The starting design is an antibody Fv that sits against a helical face of a winged helix-turn-helix domain-containing protein from Chloroflexota.

Target: MVDKRRDSINEKKIMAQHPDPKKKGVRISQEKYDIMRAAILEALHEHPQLKFQELAKIVEEKLSGRFDGSILWYMTAVKLDMEVKKEIERVPGTRPHLLRLVKS

Starting design: VH: QITLKESGPTLVKPTQTLTLTCTFSGFSFSTDKVILSWIRQPPGKALEWLASIYWRGIKYNNPSLKSRLTVTKDTSKNQVVLTMTNMDPVDTATYYCARSRLKFLLRLHFDVWGQGTLVTVSS VL: DIQMTQSPSSLSTSVGDRVTITCRASQGISKFLAWYQQKPGKAPKLLIYAADKLESGVASRFSGSGSGTDFTFTISSLQPEDVATYFCQQYLREPPTFGQGTKLEIK

This is the structural model for those sequences.
């Protein structure tokens, strides 16, 4: 019998939080969170301000064929958590809302 | 030819502030979408990432060093400067400047390194 | 932080031998792993990125493999100039973290 999951480690999970305190976060794989976060950061370093739909298009281009799961769903979850953690923010006074990296 | 060179004091007393300068040549910080990082290596120990600055000025610091670190750039002089406050003997290390480029999720792997500068923190 | 554990800590082999060094991450890092060579008194040199991609200008006797948590670095036929310390580094999650290194010597 071939063991297809030899040293399967309990996949580390992270609670990706929602900015609205009335809404529950979602538990997702830490590895998928980290990959998605890397893609979002890369996009916003390349393009300082993006509409959500523009970000989604760029992230899809970067991760298509390389990501296990719904890119849009994970991007939404991770982007919201990154806003909670103050890594990205909405640009004040814009319509539609633009996203940008928080400057240190 | 791409080069990075670290400069600054080699001996610092405990509690003093260390200022190191990385002078670079052979690439454009902004056109080549470069990330410059400071990385240190205590004698006989593993490398430790300290801080990074992206070409547009966004910065990231190692959280284990809290607010001791400040990194700035002066693109007119082809320089990136690290300031590290409240130096302690455990901070004795070789300090490197290193380059990475933002490409295909490959940030913060370091394709060019400076020669390094040994900083000794001693009374 | 993601801990990187290398094995062995030191290794002594003969010219022409195959060398294998392993690296384990404390959590999944996909293929976001680099291997470096550091000779005494010198800065590190990037050999491999993305777990298995050879950096431009690096000799083809160097190779890497792995994904997730377990990674292997191989020198197919050891040369005298390969005496160095080798270490892995993950770059998926900040802070990027390094293994302590494997010191390679020739008998």
């Amino acid at each position: 019998m071939v063991d297809k999951r030899r040293d399967s480690i309990n996949e580390k999970k992270i609670m990706a939080q929602h900015p609205d305190p009335k809404k529950k976060g979602v538990r997702i794989s830490q590895e998928k969170y980290d990959i998605m976060r890397a893609a979002i950061l890369e996009a916003l370093h390349e393009h300082p301000q993006l509409k959500f739909q523009e970000l989604a298009k760029i992230v899809e281009e970067k991760l298509s064929g390389r990501f296990d799961g719904s890119i849009l769903w994970y991007m939404t979850a991770v982007k919201l958590d990154m806003e909670v953690k103050k890594e990205i923010e909405r640009v004040p006074g814009t319509r539609p809302h633009l996203l940008r990296l928080v400057k240190s | 030819q791409i080069t990075l060179k670290e400069s600054g004091p080699t001996l610092v007393k405990p509690t003093q502030t260390l200022t190191l300068t990385c002078t670079f040549s052979g690439f454009s910080f902004s056109t080549d979408k470069v990330i410059l990082s400071w990385i240190r290596q205590p004698p006989g120990k593993a490398l430790e990432w300290l801080a990074s600055i992206y070409w547009r000025g966004i910065k990231y610091n190692n959280p284990s060093l809290k607010s001791r670190l400040t990194v700035t750039k002066d693109t007119s002089k082809n320089q990136v400067v690290l300031t590290m406050t409240n130096m302690d003997p455990v901070d004795t290390a070789t300090y490197y400047c290193a380059r990475s480029r933002l490409k295909f999720l490959l940030r913060l792997h370091f394709d060019v390194w400076g020669q390094g500068t040994l900083v000794t923190v001693s009374s | 932080d993601i801990q990187m554990t290398q094995s062995p800590s030191s290794l002594s082999t003969s010219v022409g031998d195959r060398v294998t060094i392993t690296c384990r991450a404390s959590q999944g890092i996909s293929k976001f792993l680099a291997w470096y060579q550091q000779k005494p008194g010198k800065a590190p040199k990037l050999l491999i990125y993305a777990a298995d991609k050879l950096e431009s200008g690096v000799a083809s006797r160097f190779s890497g493999s792995g994904s997730g948590t377990d990674f292997t670095f191989t020198i197919s036929s050891l040369q005298p100039e390969d005496v160095a310390t080798y270490f892995c580094q993950q770059y998926l999650r900040e802070p990027p973290t390094f293994g302590q290194g494997t010191k390679l010597e020739i008998k």

Every structure and binding change described here is computed, and none is measured in the lab. Residues are numbered sequentially along each chain, and the binder's are marked VH or VL.

In CDR-H2, VH Tyr54, Trp55, Arg56, Ile58 and Tyr60 gather around target His45. In CDR-H3, VH Leu102 and Leu105 lie along the helix near target Glu42. The light chain meets an earlier stretch of the target: VL Ser30 reaches Glu31, VL Leu92 rests on Asp34 and Ile35, and VL Arg93 and Glu94 pair with Asp34 and Arg37. Each design is built from the best one so far, called the reference, and compared with it.

Q: VL Arg93, in CDR-L3, lies against target Asp34 and forms a salt bridge with it. Does R93T reduce predicted binding to the target?

A: Yes, it reduces it sharply. The design cannot be placed on the target with confidence, so its new contacts are unknown. Threonine is short and neutral, and the likely cost is the loss of a positive charge that can reach the aspartate.

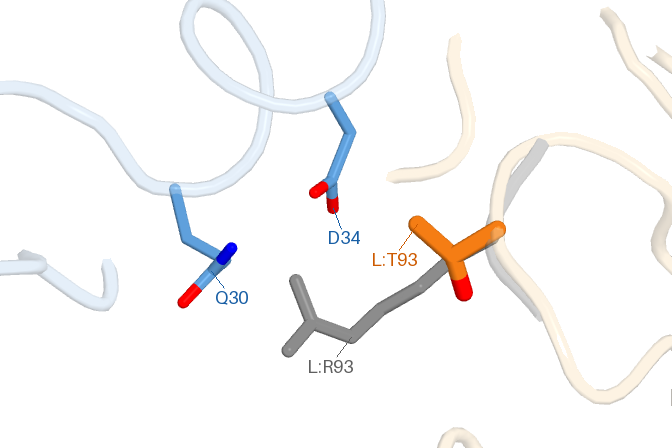
VL R93T is laid onto the reference pose near target Gln30 and Asp34, with the old side chain in gray, the new one in orange and target residues in blue. The close-ups each come from a single predicted structure, whose polar contacts are dashed; the text follows the consensus of the predictions, so the two can differ.

Q: VL Ser30, in CDR-L1, hydrogen-bonds through its backbone to target Glu31. Should I expect S30I to boost binding?

A: No, expect a decline. The isoleucine presses against target Glu31 and Ile35, but VL Leu92 loses its packing against Ile35, as does VL Arg93 against Asp34. The branched side chain may crowd CDR-L3, gaining its contacts at the expense of more useful ones.

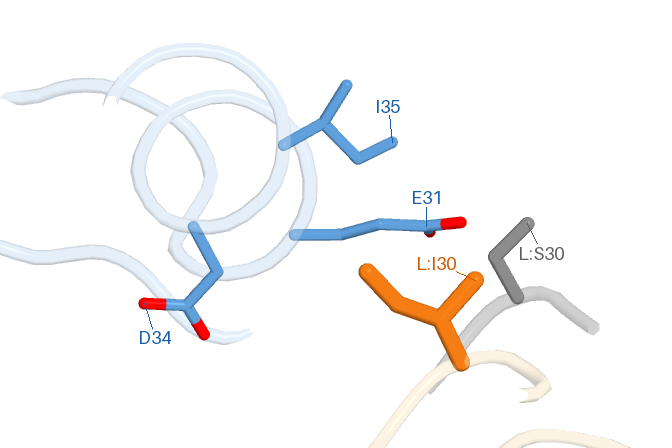
VL S30I is shown with target Glu31, Asp34 and Ile35.

Q: VL Ile29, in CDR-L1, only grazes target Glu31. Is the I29W design predicted to be a stronger or weaker binder than the reference?

A: Much weaker, and no reliable binding arrangement emerges. This position commonly points inward and supports the loop in antibodies, so a bulky indole ring may distort CDR-L1 and displace the neighbors that meet the target.

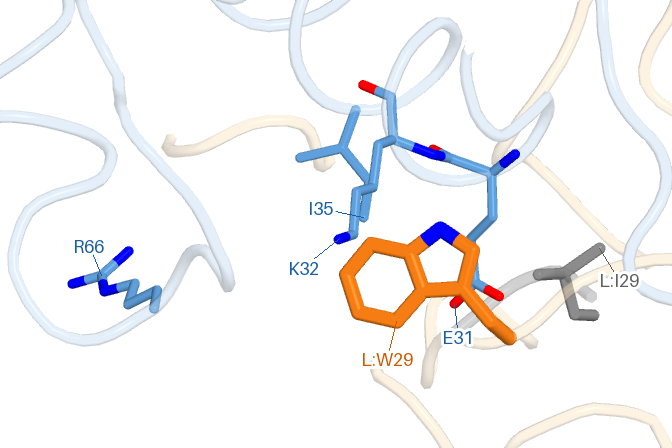
VL I29W is overlaid on the reference pose beside target Glu31, Lys32, Ile35 and Arg66.

Q: VH Tyr54, in CDR-H2, rests against target His45. True or false: Y54N would boost the binder's predicted affinity.

A: False; predicted affinity falls steeply. The modelled complex is too uncertain to show what the asparagine touches. The substitution both removes an aromatic ring and introduces a polar amide, and this design alone cannot separate the two effects.

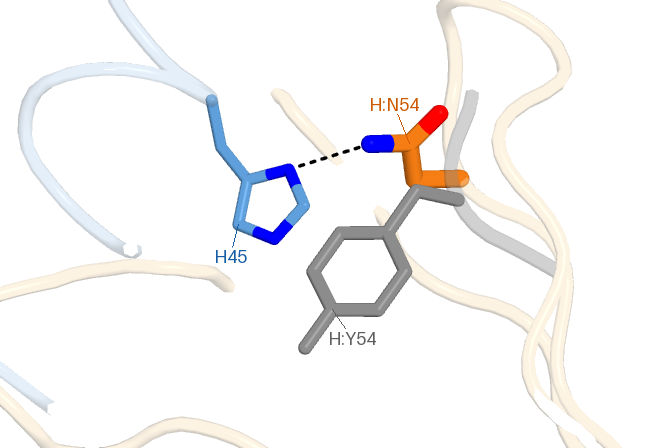
VH Y54N is shown beside target His45.

Q: VH Arg107, in CDR-H3, sits close to another positive charge, target Arg37. Does R107T reduce predicted binding?

A: Yes, it reduces it. The threonine finds no consistent contact, and the Fv shifts. VH Ile58 leaves target His45 and Lys103, and VL Ser30 loses its backbone bond to target Glu31. VL Phe32 now meets target Ala38, while VL Arg93 moves against target Arg37, creating another pairing of like charges. The long side chain of VH Arg107 may help set the binding orientation despite its charge.

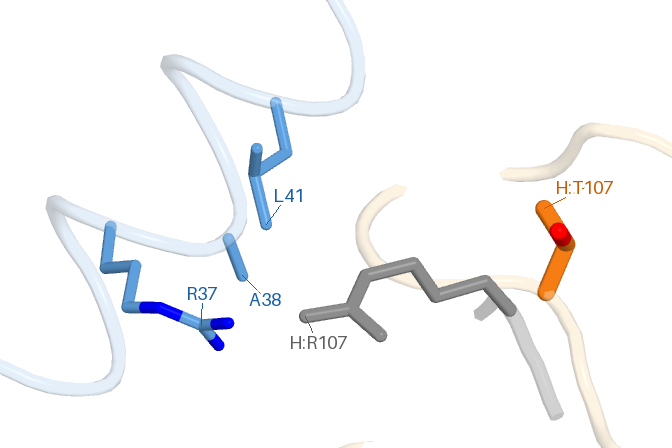
VH R107T is shown with target Arg37, Ala38 and Leu41.

Q: VH Trp55, in CDR-H2, leans on target His45. Should I expect W55K to boost binding?

A: No, expect a decline. The lysine only brushes the histidine. A narrow, flexible side chain probably cannot replace the broad surface that tryptophan offers an imidazole ring.

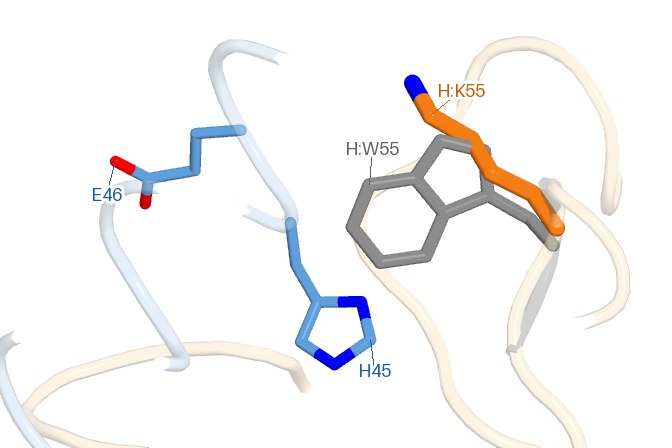
VH W55K is shown with target His45 and Glu46.

Q: VH Leu102, in CDR-H3, lies across target Glu42 and His45. Is the L102Q design predicted to be a stronger or weaker binder than the reference?

A: Neither, it is about on par, and the substitution is not kept. The glutamine instead lies against target Glu46 and hydrogen-bonds to it. On this polar stretch of helix, the new interaction seems to offset the leucine packing that is lost.

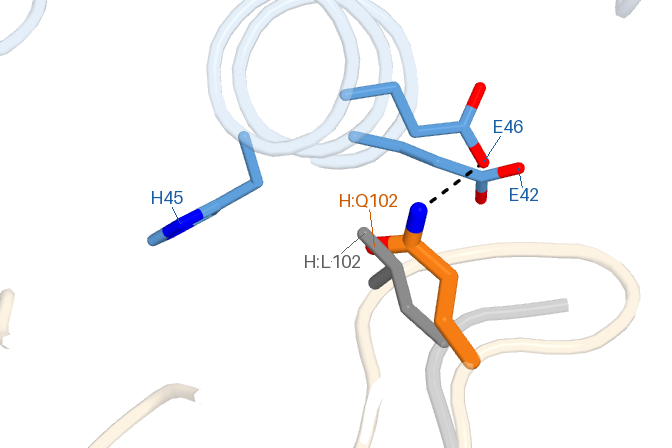
VH L102Q is shown with target Glu42, His45 and Glu46.

Q: VH Tyr54 still sits against target His45 in the reference. True or false: Y54S would boost predicted affinity.

A: False; predicted affinity stays about level, and the reference keeps its tyrosine. The serine hydrogen-bonds to target His45, while VH Arg56 trades its bond to that residue's backbone for a packing contact. An aromatic ring is therefore dispensable here. The result with asparagine more likely reflects its particular shape or its effect on the loop.

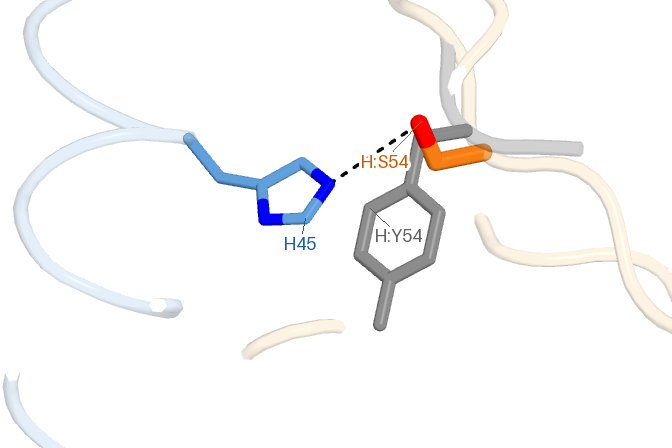
VH Y54S is shown beside target His45.

Q: VL Leu92, in CDR-L3, nestles against target Asp34 and Ile35. Does L92H reduce predicted binding?

A: Yes, by a wide margin. There is no trustworthy pose from which to read new contacts. Leucine is a natural hydrophobic partner for the target's isoleucine, and a flat, more polar histidine probably fits that spot poorly.

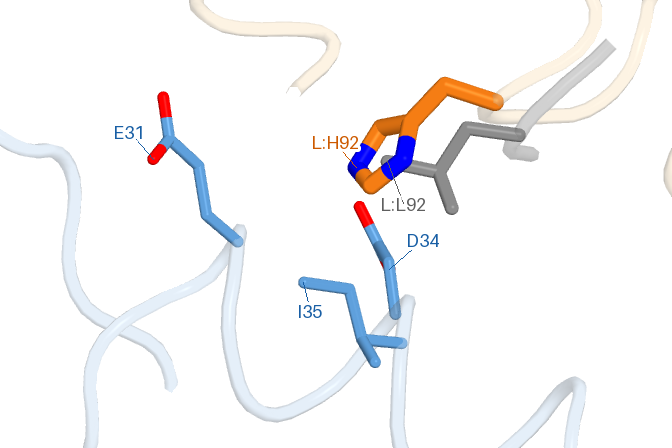
VL L92H is shown with target Glu31, Asp34 and Ile35.

Q: VH Arg56, in CDR-H2, hydrogen-bonds to the backbone of target His45 and Glu46 and touches target Pro48. Should I expect R56Q to boost binding?

A: Yes, a boost is predicted, and this design becomes the reference. The glutamine keeps only the bond to the His45 backbone, and VH Ile58 draws away from target His45 and Lys103. These losses do not explain the gain. One possibility is that a shorter, neutral donor is easier to accommodate at the end of the helix.

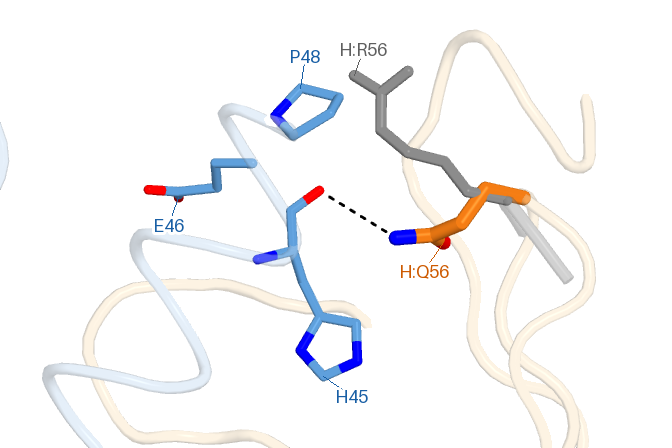
VH R56Q is shown with target His45, Glu46 and Pro48.

Q: VL Gly28, in CDR-L1, makes only glancing contact with target Glu31. Is the G28L design predicted to bind more strongly or more weakly than the reference, which now carries VH R56Q?

A: More weakly, even though contacts are added. The leucine meets target Glu11 and Glu31, VH Gln56 and Ile58 gain interactions with target His45, and VL Arg93 hydrogen-bonds to target Gln30. A greasy side chain between carboxylates may shield them from water unfavorably, or the loop may need glycine's flexibility.

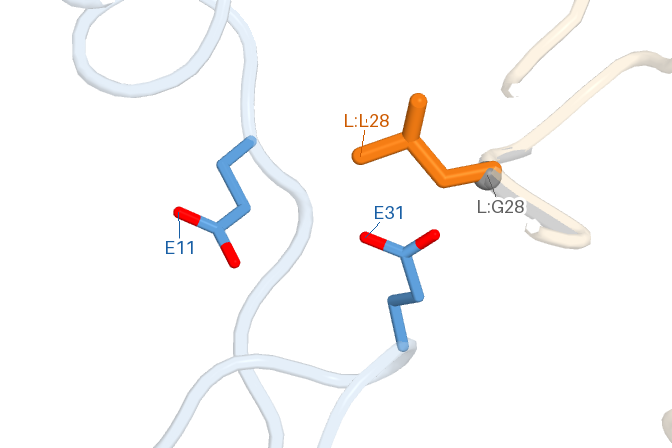
VL G28L is shown with target Glu11 and Glu31.

Q: VH His109, in CDR-H3, has no lasting contact with the target. True or false: H109N would boost predicted affinity.

A: True, predicted affinity goes up, and the reference becomes VH R56Q+H109N. The asparagine has no regular target contact either, although VL Ser30 now settles against target Asp34. The effect is presumably indirect, perhaps through the shape of CDR-H3 or the way it meets the light chain.

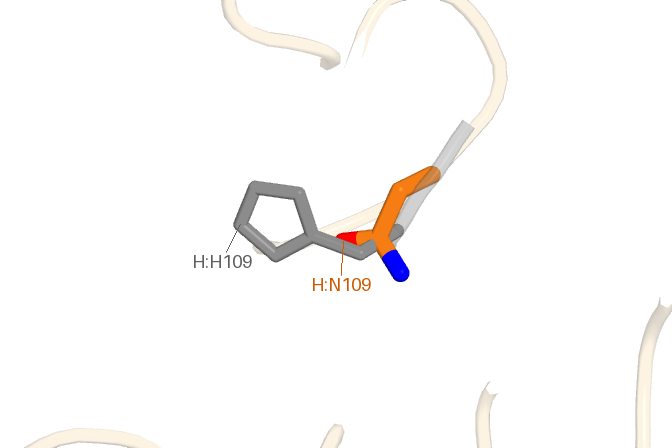
VH H109N is shown with no target residue close enough to be drawn.

Q: VH Lys33, in CDR-H1, just skims target Glu46. Does K33Q reduce predicted binding?

A: No, it increases it, and the substitution joins the reference. The glutamine also only skims the glutamate, but the pose shifts. VH Lys103 forms a salt bridge with target Glu46, VH Ile58 meets target Leu101, and VH Arg107 moves its packing from target His45 to Ala38. VL Ser30 lets go of target Asp34. Removing one positive charge may allow a better-placed lysine to engage the glutamate.

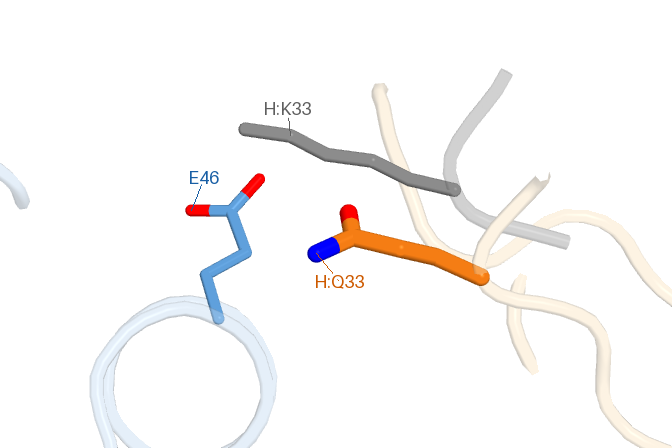
VH K33Q is shown beside target Glu46.

Q: VL Glu94, in CDR-L3, forms a salt bridge with target Arg37. Should I expect E94D to boost binding?

A: No, expect a decline. The aspartate preserves the salt bridge, but VH Arg107 no longer rests on target Ala38. With a side chain one carbon shorter, holding the charge pair may require a small adjustment that spoils the fit nearby.

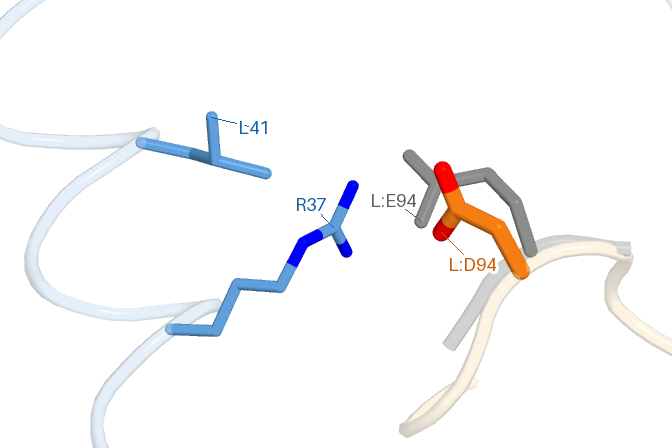
VL E94D is shown with target Arg37 and Leu41.

Q: VH Tyr54 lies against target His45 in a reference that now carries VH K33Q+R56Q+H109N. True or false: Y54N would boost predicted affinity in this setting.

A: False; predicted affinity again drops sharply. The asparagine touches target His45 and hydrogen-bonds to it, and VH Gln33, Trp55 and Gln56 gain bonds to the target backbone at Glu46, His45 and Leu44, respectively. However, VH Trp55 loses its packing against His45, VH Lys103 its salt bridge to Glu46, and VH Arg107 its contact with Ala38. Asparagine appears to rearrange its surroundings, and the added hydrogen bonds do not seem to repay the loss.

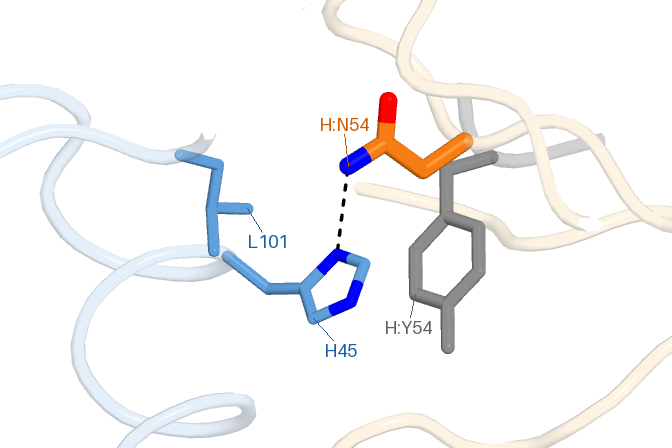
VH Y54N is shown with target His45 and Leu101.

The best design overall is VH K33Q+R56Q+H109N, with VL unchanged. It is predicted to bind far better than the starting design, and its interface is modelled with confidence.

Final design: VH: QITLKESGPTLVKPTQTLTLTCTFSGFSFSTDQVILSWIRQPPGKALEWLASIYWQGIKYNNPSLKSRLTVTKDTSKNQVVLTMTNMDPVDTATYYCARSRLKFLLRLNFDVWGQGTLVTVSS VL: DIQMTQSPSSLSTSVGDRVTITCRASQGISKFLAWYQQKPGKAPKLLIYAADKLESGVASRFSGSGSGTDFTFTISSLQPEDVATYFCQQYLREPPTFGQGTKLEIK

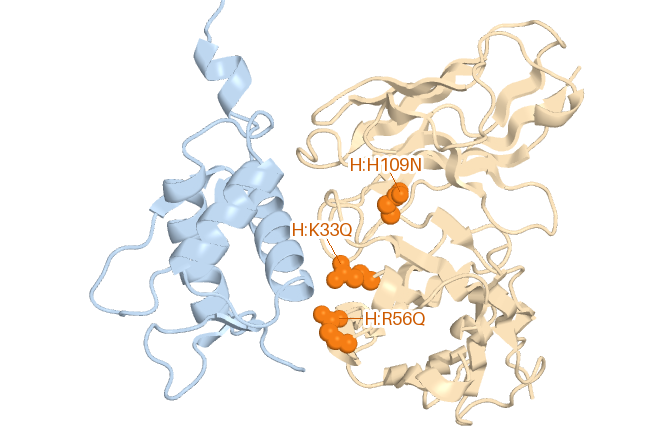
The whole final complex is shown with the target in pale blue, the binder in pale orange and the side chains that differ from the start as orange spheres.

On the light-chain side, the predictions favor long, complementary charges beside a hydrophobic contact: VL Arg93 for target Asp34, VL Glu94 for target Arg37, and VL Leu92 for target Ile35. They disfavor removing that arginine, shortening the glutamate or replacing the leucine with histidine. They also disfavor larger hydrophobic side chains at VL positions 28 to 30, even when these add contacts.

On the heavy-chain side, the favored interface surrounds target His45 with the rings of VH Tyr54, Trp55 and Tyr60, while neutral VH Gln56 bonds to its backbone. VH position 54 accepts serine, but asparagine is best avoided there, as is lysine at VH position 55. Along the helix, VH position 102 takes leucine or glutamine, VH Lys103 pairs with target Glu46, and the backbone of VH Phe104 and Leu105 holds target Glu42. Glutamine at VH position 33 and asparagine at VH position 109 are preferred despite little or no direct contact. Positive charges are best judged one at a time, since the predictions favor giving them up at VH positions 33 and 56 but keeping VH Arg107 over threonine, even beside target Arg37.